Side-chain substitutions in a minibinder against a bacterial DUF1330 protein

An arginine projects from a strand of the target, a bacterial DUF1330 domain-containing protein, into a site that it shares with a glycine-containing loop, small nonpolar residues and several aspartates. An 83-residue minibinder was varied against this site, each design being compared with the working design, the best obtained up to that point. All structures and outcomes were computed by prediction, and none was measured in an assay.

Target sequence: MSKGYWIARVDVHDADGYPAYVETAKPAFERFGANFLARGGKTDAIEGPGRARNVIIEFPSFQHAVDCYNSPEYQEAVKIRQKVADGEIVIVEGI

Starting binder sequence: MSKSLKKKKLRQVKSLANELLANFDPDSPVVIYMLYIAAAVNRGVNKKPDKLYKDTEKTAKKLAKSFEGKPKEAMLALLKIVQ

Predicted starting complex, target first:
Amino acid sequence: MSKGYWIARVDVHDADGYPAYVETAKPAFERFGANFLARGGKTDAIEGPGRARNVIIEFPSFQHAVDCYNSPEYQEAVKIRQKVADGEIVIVEGI
Amino acid sequence: MSKSLKKKKLRQVKSLANELLANFDPDSPVVIYMLYIAAAVNRGVNKKPDKLYKDTEKTAKKLAKSFEGKPKEAMLALLKIVQ
């Protein structure tokens, strides 16, 4: 079965508030089988403006990735994340 | 200081920040700030190097005052390049 992926590009404007989002999101990621492949590491935006923090999360399927985002646990984390960061999350199906 | 030298020092700040990331929790404030600094250099080094140099020094100095321990040492190391 093809994996599902979150590709997230994020600019954090309140670094001190960001850990609360991480803690709140953790149960959702655990429940839906998230496997972090990239997590706020070294980034080089080769073309275009890019964003400072980049995250790639692998899930067992596209539907697991969708269900994680829509879960009550993650939706609580969204409320925190939106106060401390700006960005995009794209969910894609792997090969 | 010339624009050329400012650009060179700003690129050194970006390089050191990227190297230091591995020493910290990727979700921690110090990593977030180092990524911010590196991204600002990437976006601005060829556009407004004089302003970016001044802003980078100011940011590193402010952050060095607000952190303690290893995070403070990281900010001081960046500041040393642009001071």

In the starting model, that arginine, target Arg53, met binder Pro26 and Asp27 in the loop after helix 1, as well as Leu35 in helix 2. Helix 2 also lay against target Val12, Ala15, Tyr18 and Ala52, while helix 1 reached target Lys42 and Asp44.

(1) Versus the starting design, p.Arg43Leu in helix 2 was predicted to bind far worse. Arg43 had formed a salt bridge with target Asp11 and a hydrogen bond to the backbone of target Gly50. Leucine can make neither, which may explain why the binder could no longer be placed reliably.

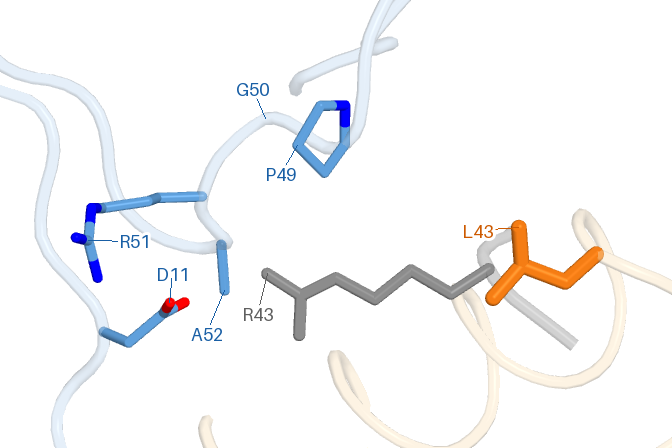
The p.Arg43Leu variant laid onto the earlier pose near target Asp11 and Gly50, with the old side chain gray, the new one orange and target residues blue. Each close-up shows one of several predicted models, with close polar atoms joined by dashes; some don't hold up in repeat predictions, and the text doesn't count them.

(2) Once p.Tyr33Ile was made in helix 2, the modelled interaction was undermined. Both tyrosine and isoleucine rested against target Ala15, so the contacts did not account for the decline.

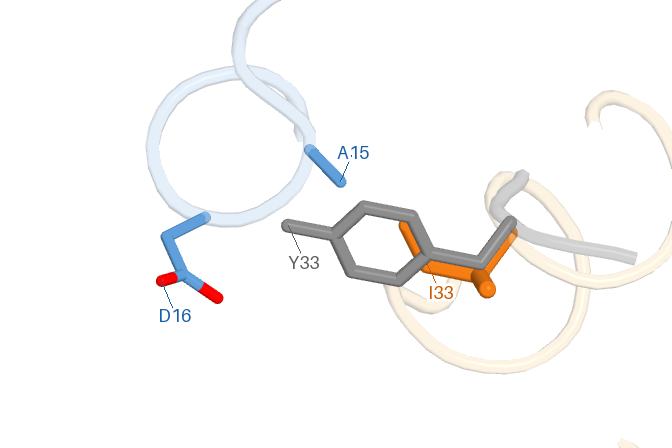
Binder p.Tyr33Ile beside target Ala15 and Asp16.

(3) The next mutation modelled, p.Ser66Lys in helix 3, appeared to enhance binding. Serine had made no lasting contact, whereas the longer, positively charged lysine formed a salt bridge with target Asp16, the likely source of the gain. Binder Leu21 also came against target Gly41. This became the working design.

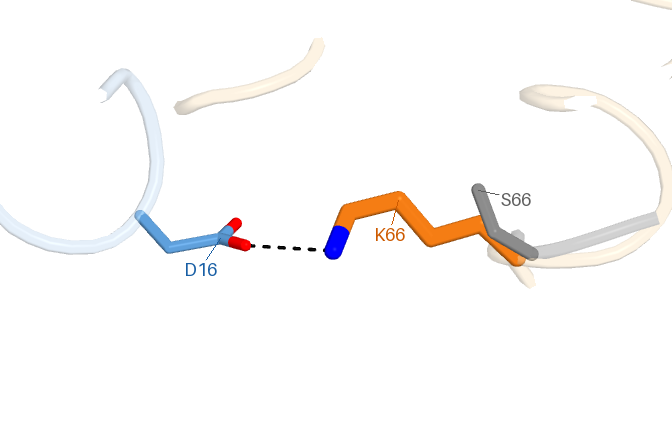
Binder p.Ser66Lys with target Asp16.

(4) Judged against the working design, the loop mutation p.Asp27Gly greatly diminished predicted binding. Asp27 had lain against target Val22 and paired its charge with target Arg39 and Arg53. With glycine no dependable pose emerged, plausibly because those arginines lost a partner and the loop became more flexible.

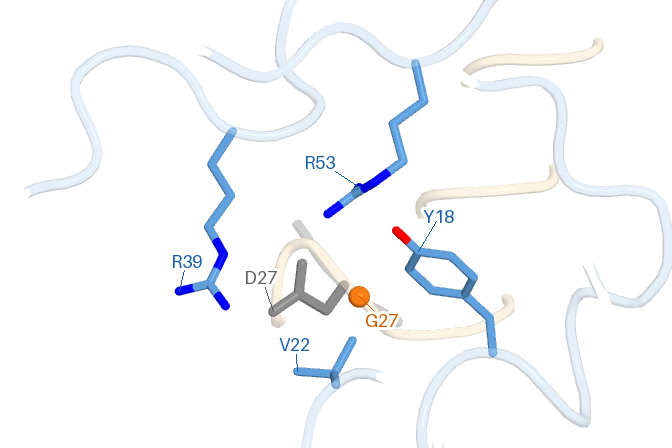
Binder p.Asp27Gly among target Tyr18, Val22, Arg39 and Arg53.

(5) When p.Arg43Gln was evaluated for its effect on binding, the prediction was strongly unfavorable. The binder's position, previously involving target Asp11 and Gly50, became uncertain. Glutamine can donate hydrogen bonds but is shorter than arginine and uncharged, suggesting that polarity alone was insufficient here.

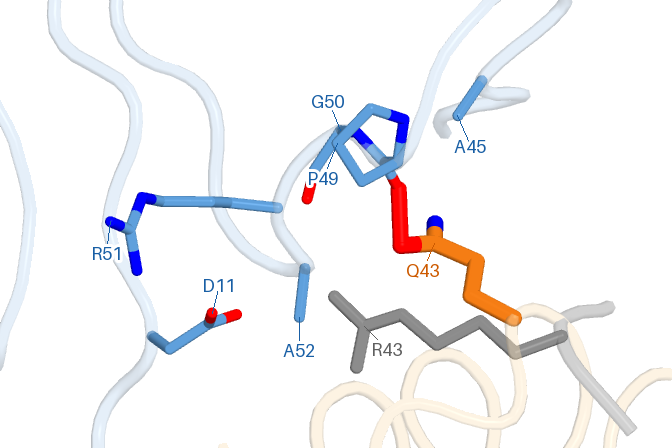
Binder p.Arg43Gln near target Asp11, Pro49 and Gly50.

(6) Compared with the working design, p.Tyr33Glu was predicted to bind much more weakly. Glutamate only grazed target Ala15, where the tyrosine had packed. Elsewhere, binder Asn18, Asp27 and Leu35 lost their packing against target Lys42, Val22 and Gly40, respectively, while binder Pro26, Asp27 and Tyr36 gained packing against target Gly40, Arg39 and Asp11. The penalty may therefore have reflected a wider shift of the interface.

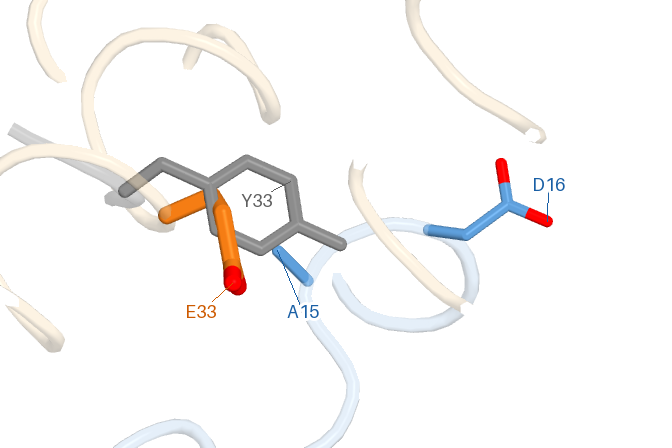
Binder p.Tyr33Glu beside target Ala15 and Asp16.

(7) With p.Leu35Glu in helix 2, the computed interaction was strengthened. Leucine had nestled against target Gly40, Ala52 and Arg53. Glutamate still lay along Arg53 but added a salt bridge to it and a hydrogen bond to the backbone of target Gly41, so a carboxylate seemed better suited to this polar spot. Binder Ile32 also gained contact with Arg53, while binder Leu21 parted from target Lys42. The mutation was carried forward.

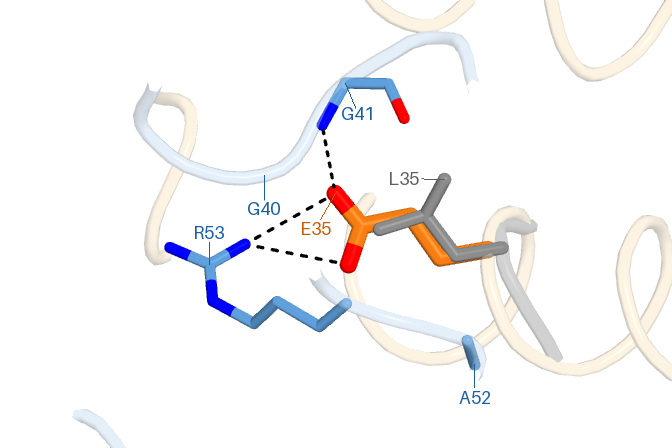
Binder p.Leu35Glu among target Gly40, Gly41, Ala52 and Arg53.

(8) Modelled again, now alongside Glu35, p.Tyr33Glu appeared to enhance binding and was retained. This time glutamate kept the tyrosine's packing against target Ala15, although that did not explain an improvement. Only position 35 distinguished this design from design 6; Glu35 may have held helix 2 in a position that accommodated the change.

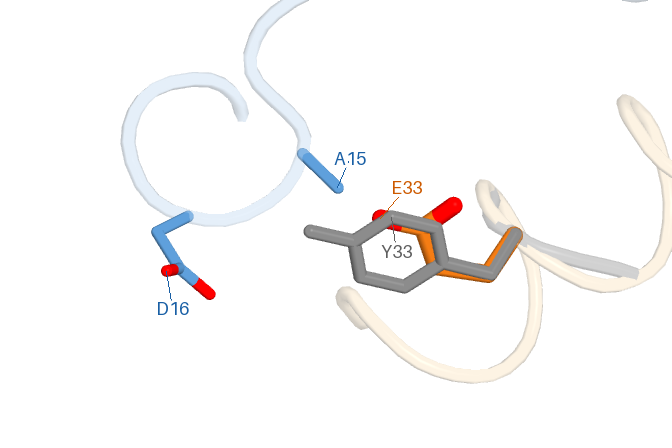
Binder p.Tyr33Glu in the Glu35 background, with target Ala15 and Asp16.

(9) Relative to the working design, p.Glu35Gly conferred diminished predicted binding. The salt bridge to target Arg53 and the hydrogen bond to target Gly41 disappeared, leaving a faint contact with target Ala52. Binder Asp27, Pro29 and Ile32 lost some packing too. New polar links from binder Lys14 and Asn18 to target Asp44 and Thr43 apparently did not compensate.

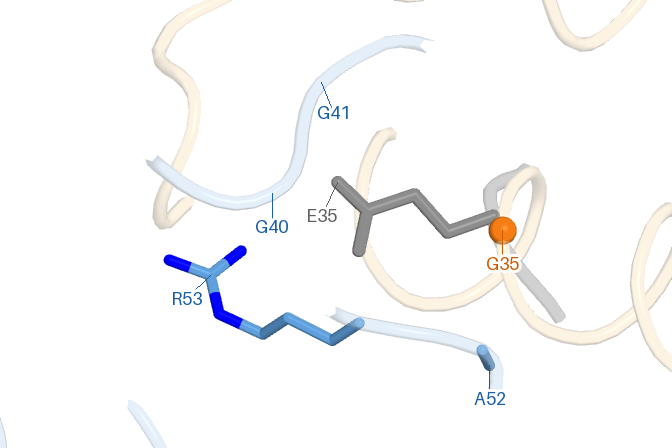
Binder p.Glu35Gly among target Gly40, Gly41, Ala52 and Arg53.

(10) For p.Pro26Trp in the loop, the computed verdict on binding was highly unfavorable. Proline had sat against target Arg39, with a backbone hydrogen bond to target Arg53, but the variant could not be positioned with confidence. Tryptophan may have been too bulky, or the loop may have needed proline's rigidity.

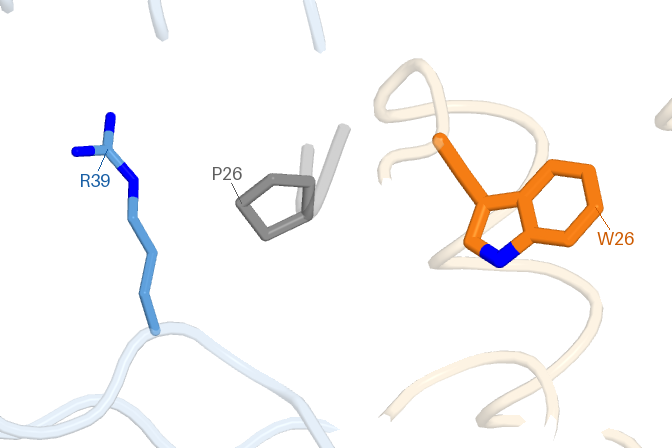
The p.Pro26Trp variant laid onto the earlier pose, beside target Arg39.

(11) Versus the working design, p.Arg43Thr was expected to bind far worse. The short, neutral threonine made no persistent contact where arginine had engaged target Asp11 and Gly50, although binder Pro29 newly touched target Asp16. Together with leucine and glutamine, it suggested that this position needed both reach and positive charge.

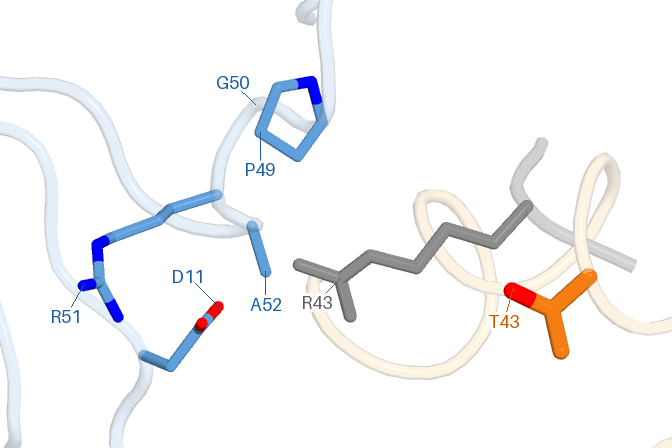
Binder p.Arg43Thr near target Asp11, Gly50 and Ala52.

(12) Once p.Lys66Asp was introduced in helix 3, the predicted interaction was weakened. The salt bridge to target Asp16 was lost, and aspartate found no stable partner, consistent with its shorter length and like charge. Binder Glu35 also lost its hydrogen bond to target Gly41, while binder Lys14 paired with target Asp44 and binder Val31 met target Gly40.

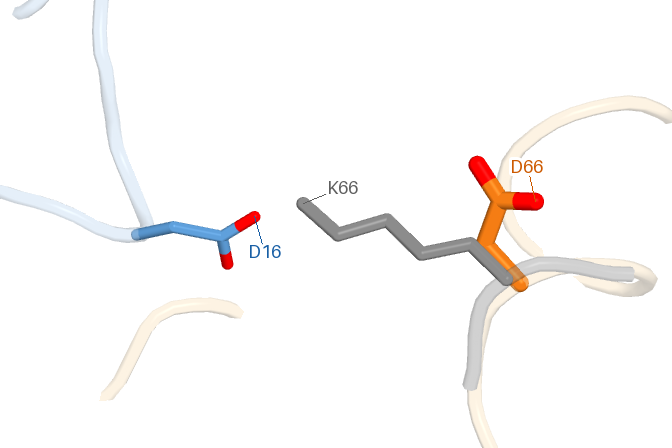
Binder p.Lys66Asp with target Asp16.

(13) In the next model, p.Glu35Tyr appeared to impair binding severely. Glutamate had engaged target Gly40, Gly41 and Arg53, whereas tyrosine yielded no trustworthy arrangement of the complex. A large neutral ring was probably a poor substitute for a carboxylate between that loop and the arginine.

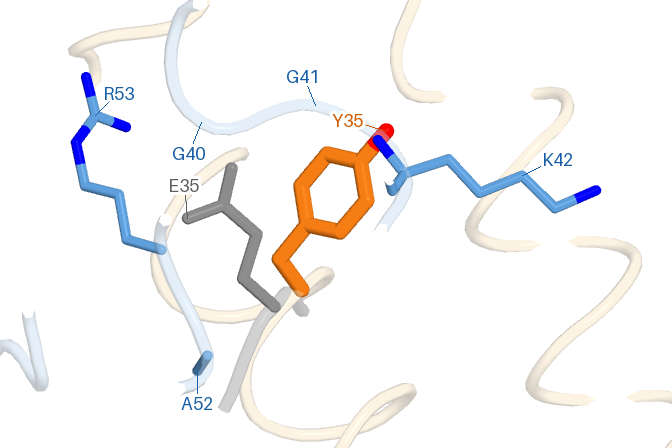
Binder p.Glu35Tyr among target Gly40, Gly41, Lys42 and Arg53.

(14) Judged against the working design, p.Glu35Asp sharply reduced computed binding. Aspartate kept the hydrogen bond to target Gly41 and touched that residue and target Ala52, but no longer engaged target Arg53, presumably being a methylene too short. Binder Asp27 also lost contact with target Tyr18. The contacts did not settle why the penalty exceeded that of glycine.

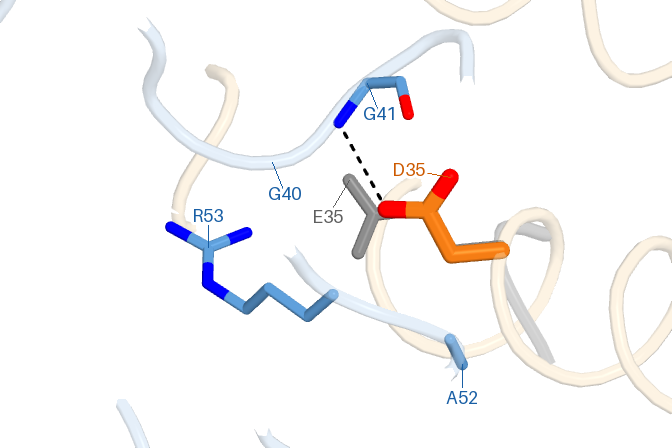
Binder p.Glu35Asp among target Gly40, Gly41, Ala52 and Arg53.

(15) The mutation p.Tyr36Asn in helix 2 was evaluated next, and its predicted effect on binding was favorable. Tyrosine had merely brushed target Ala52, whereas asparagine hydrogen-bonded to the backbone of target Val12, suggesting that a compact amide fitted this strand better. Binder Lys14 also regained its salt bridge with target Asp44. The mutation joined the working design.

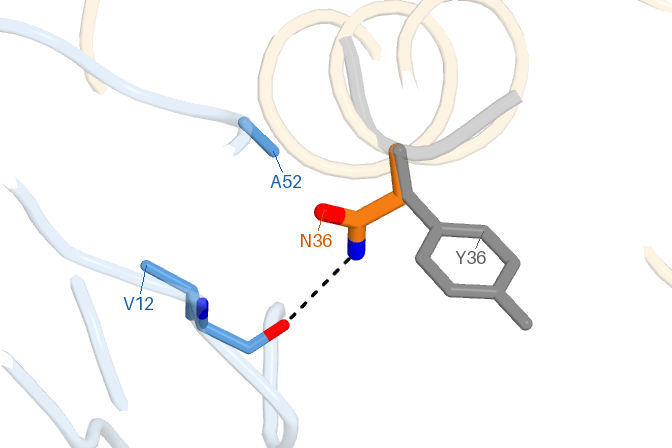
Binder p.Tyr36Asn with target Val12 and Ala52.

(16) Compared with this working design, p.Leu21Ile in helix 1 was predicted to bind worse. Both isomers lay against target Gly41, but binder Lys14, Asp27 and Glu35 lost their respective contacts with target Asp44, Tyr18 and Gly40. Branching closer to the backbone may have altered how the binder sat.

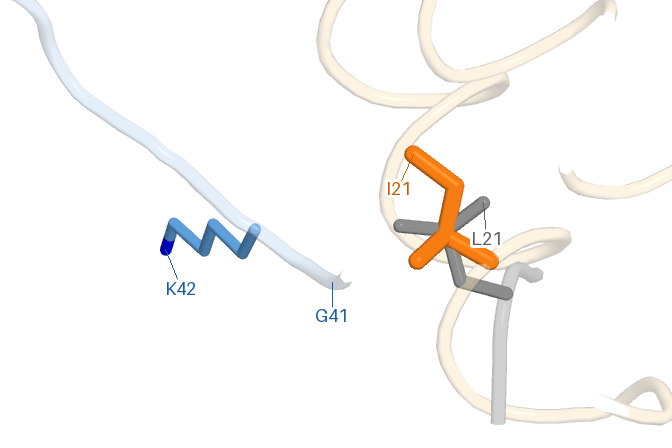
Binder p.Leu21Ile beside target Gly41 and Lys42.

(17) Once p.Glu35Tyr was repeated with Asn36 present, the modelled interaction was greatly undermined. Tyrosine now hydrogen-bonded to the backbone of target Gly40 and Gly41 and packed against these and target Ala52 and Arg53. However, the salt bridge to Arg53 was absent, and binder Asp27 parted from target Tyr18. Broader contact seemingly could not replace a well-placed charge.

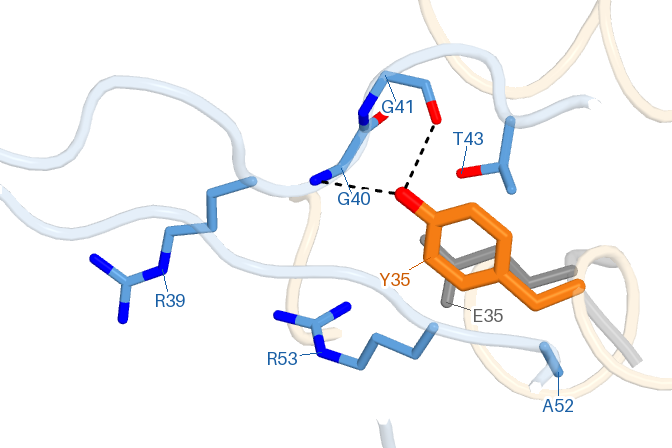
Binder p.Glu35Tyr in the Asn36 background, with target Gly40, Gly41, Ala52 and Arg53.

Design 15 was the best overall. It combined p.Tyr33Glu, p.Leu35Glu, p.Tyr36Asn and p.Ser66Lys, had a confidently modelled interface, and was predicted to bind far better than the starting design.

Final binder sequence: MSKSLKKKKLRQVKSLANELLANFDPDSPVVIEMENIAAAVNRGVNKKPDKLYKDTEKTAKKLAKKFEGKPKEAMLALLKIVQ

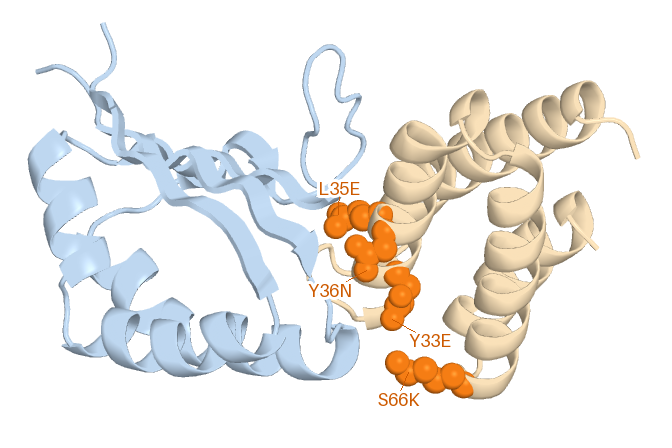
The final complex, with the target pale blue, the binder pale orange and the side chains that differ from the start as orange spheres.

Overall, the predictions favored complementary charges on side chains long enough to reach their partners. On the binder, these were Asp27 facing target Arg39 and Arg53, Glu35 linking target Arg53 with the Gly41 backbone, Arg43 engaging target Asp11 and Gly50, and Lys66 opposite target Asp16. They also favored a small amide at binder position 36 for the backbone of target Val12, proline at 26 and leucine at 21. Glutamate at 33 was preferred only with Glu35 present. Binder Pro29, Ile32 and Ala39 supplied nonpolar packing, and Lys14 and Asn18 met the target loop, but none of these was varied. The models argued against short or neutral replacements for Arg43, glycine at 27, tryptophan at 26, aspartate at 66, isoleucine at 21 or 33, and shortening Glu35 or exchanging it for tyrosine.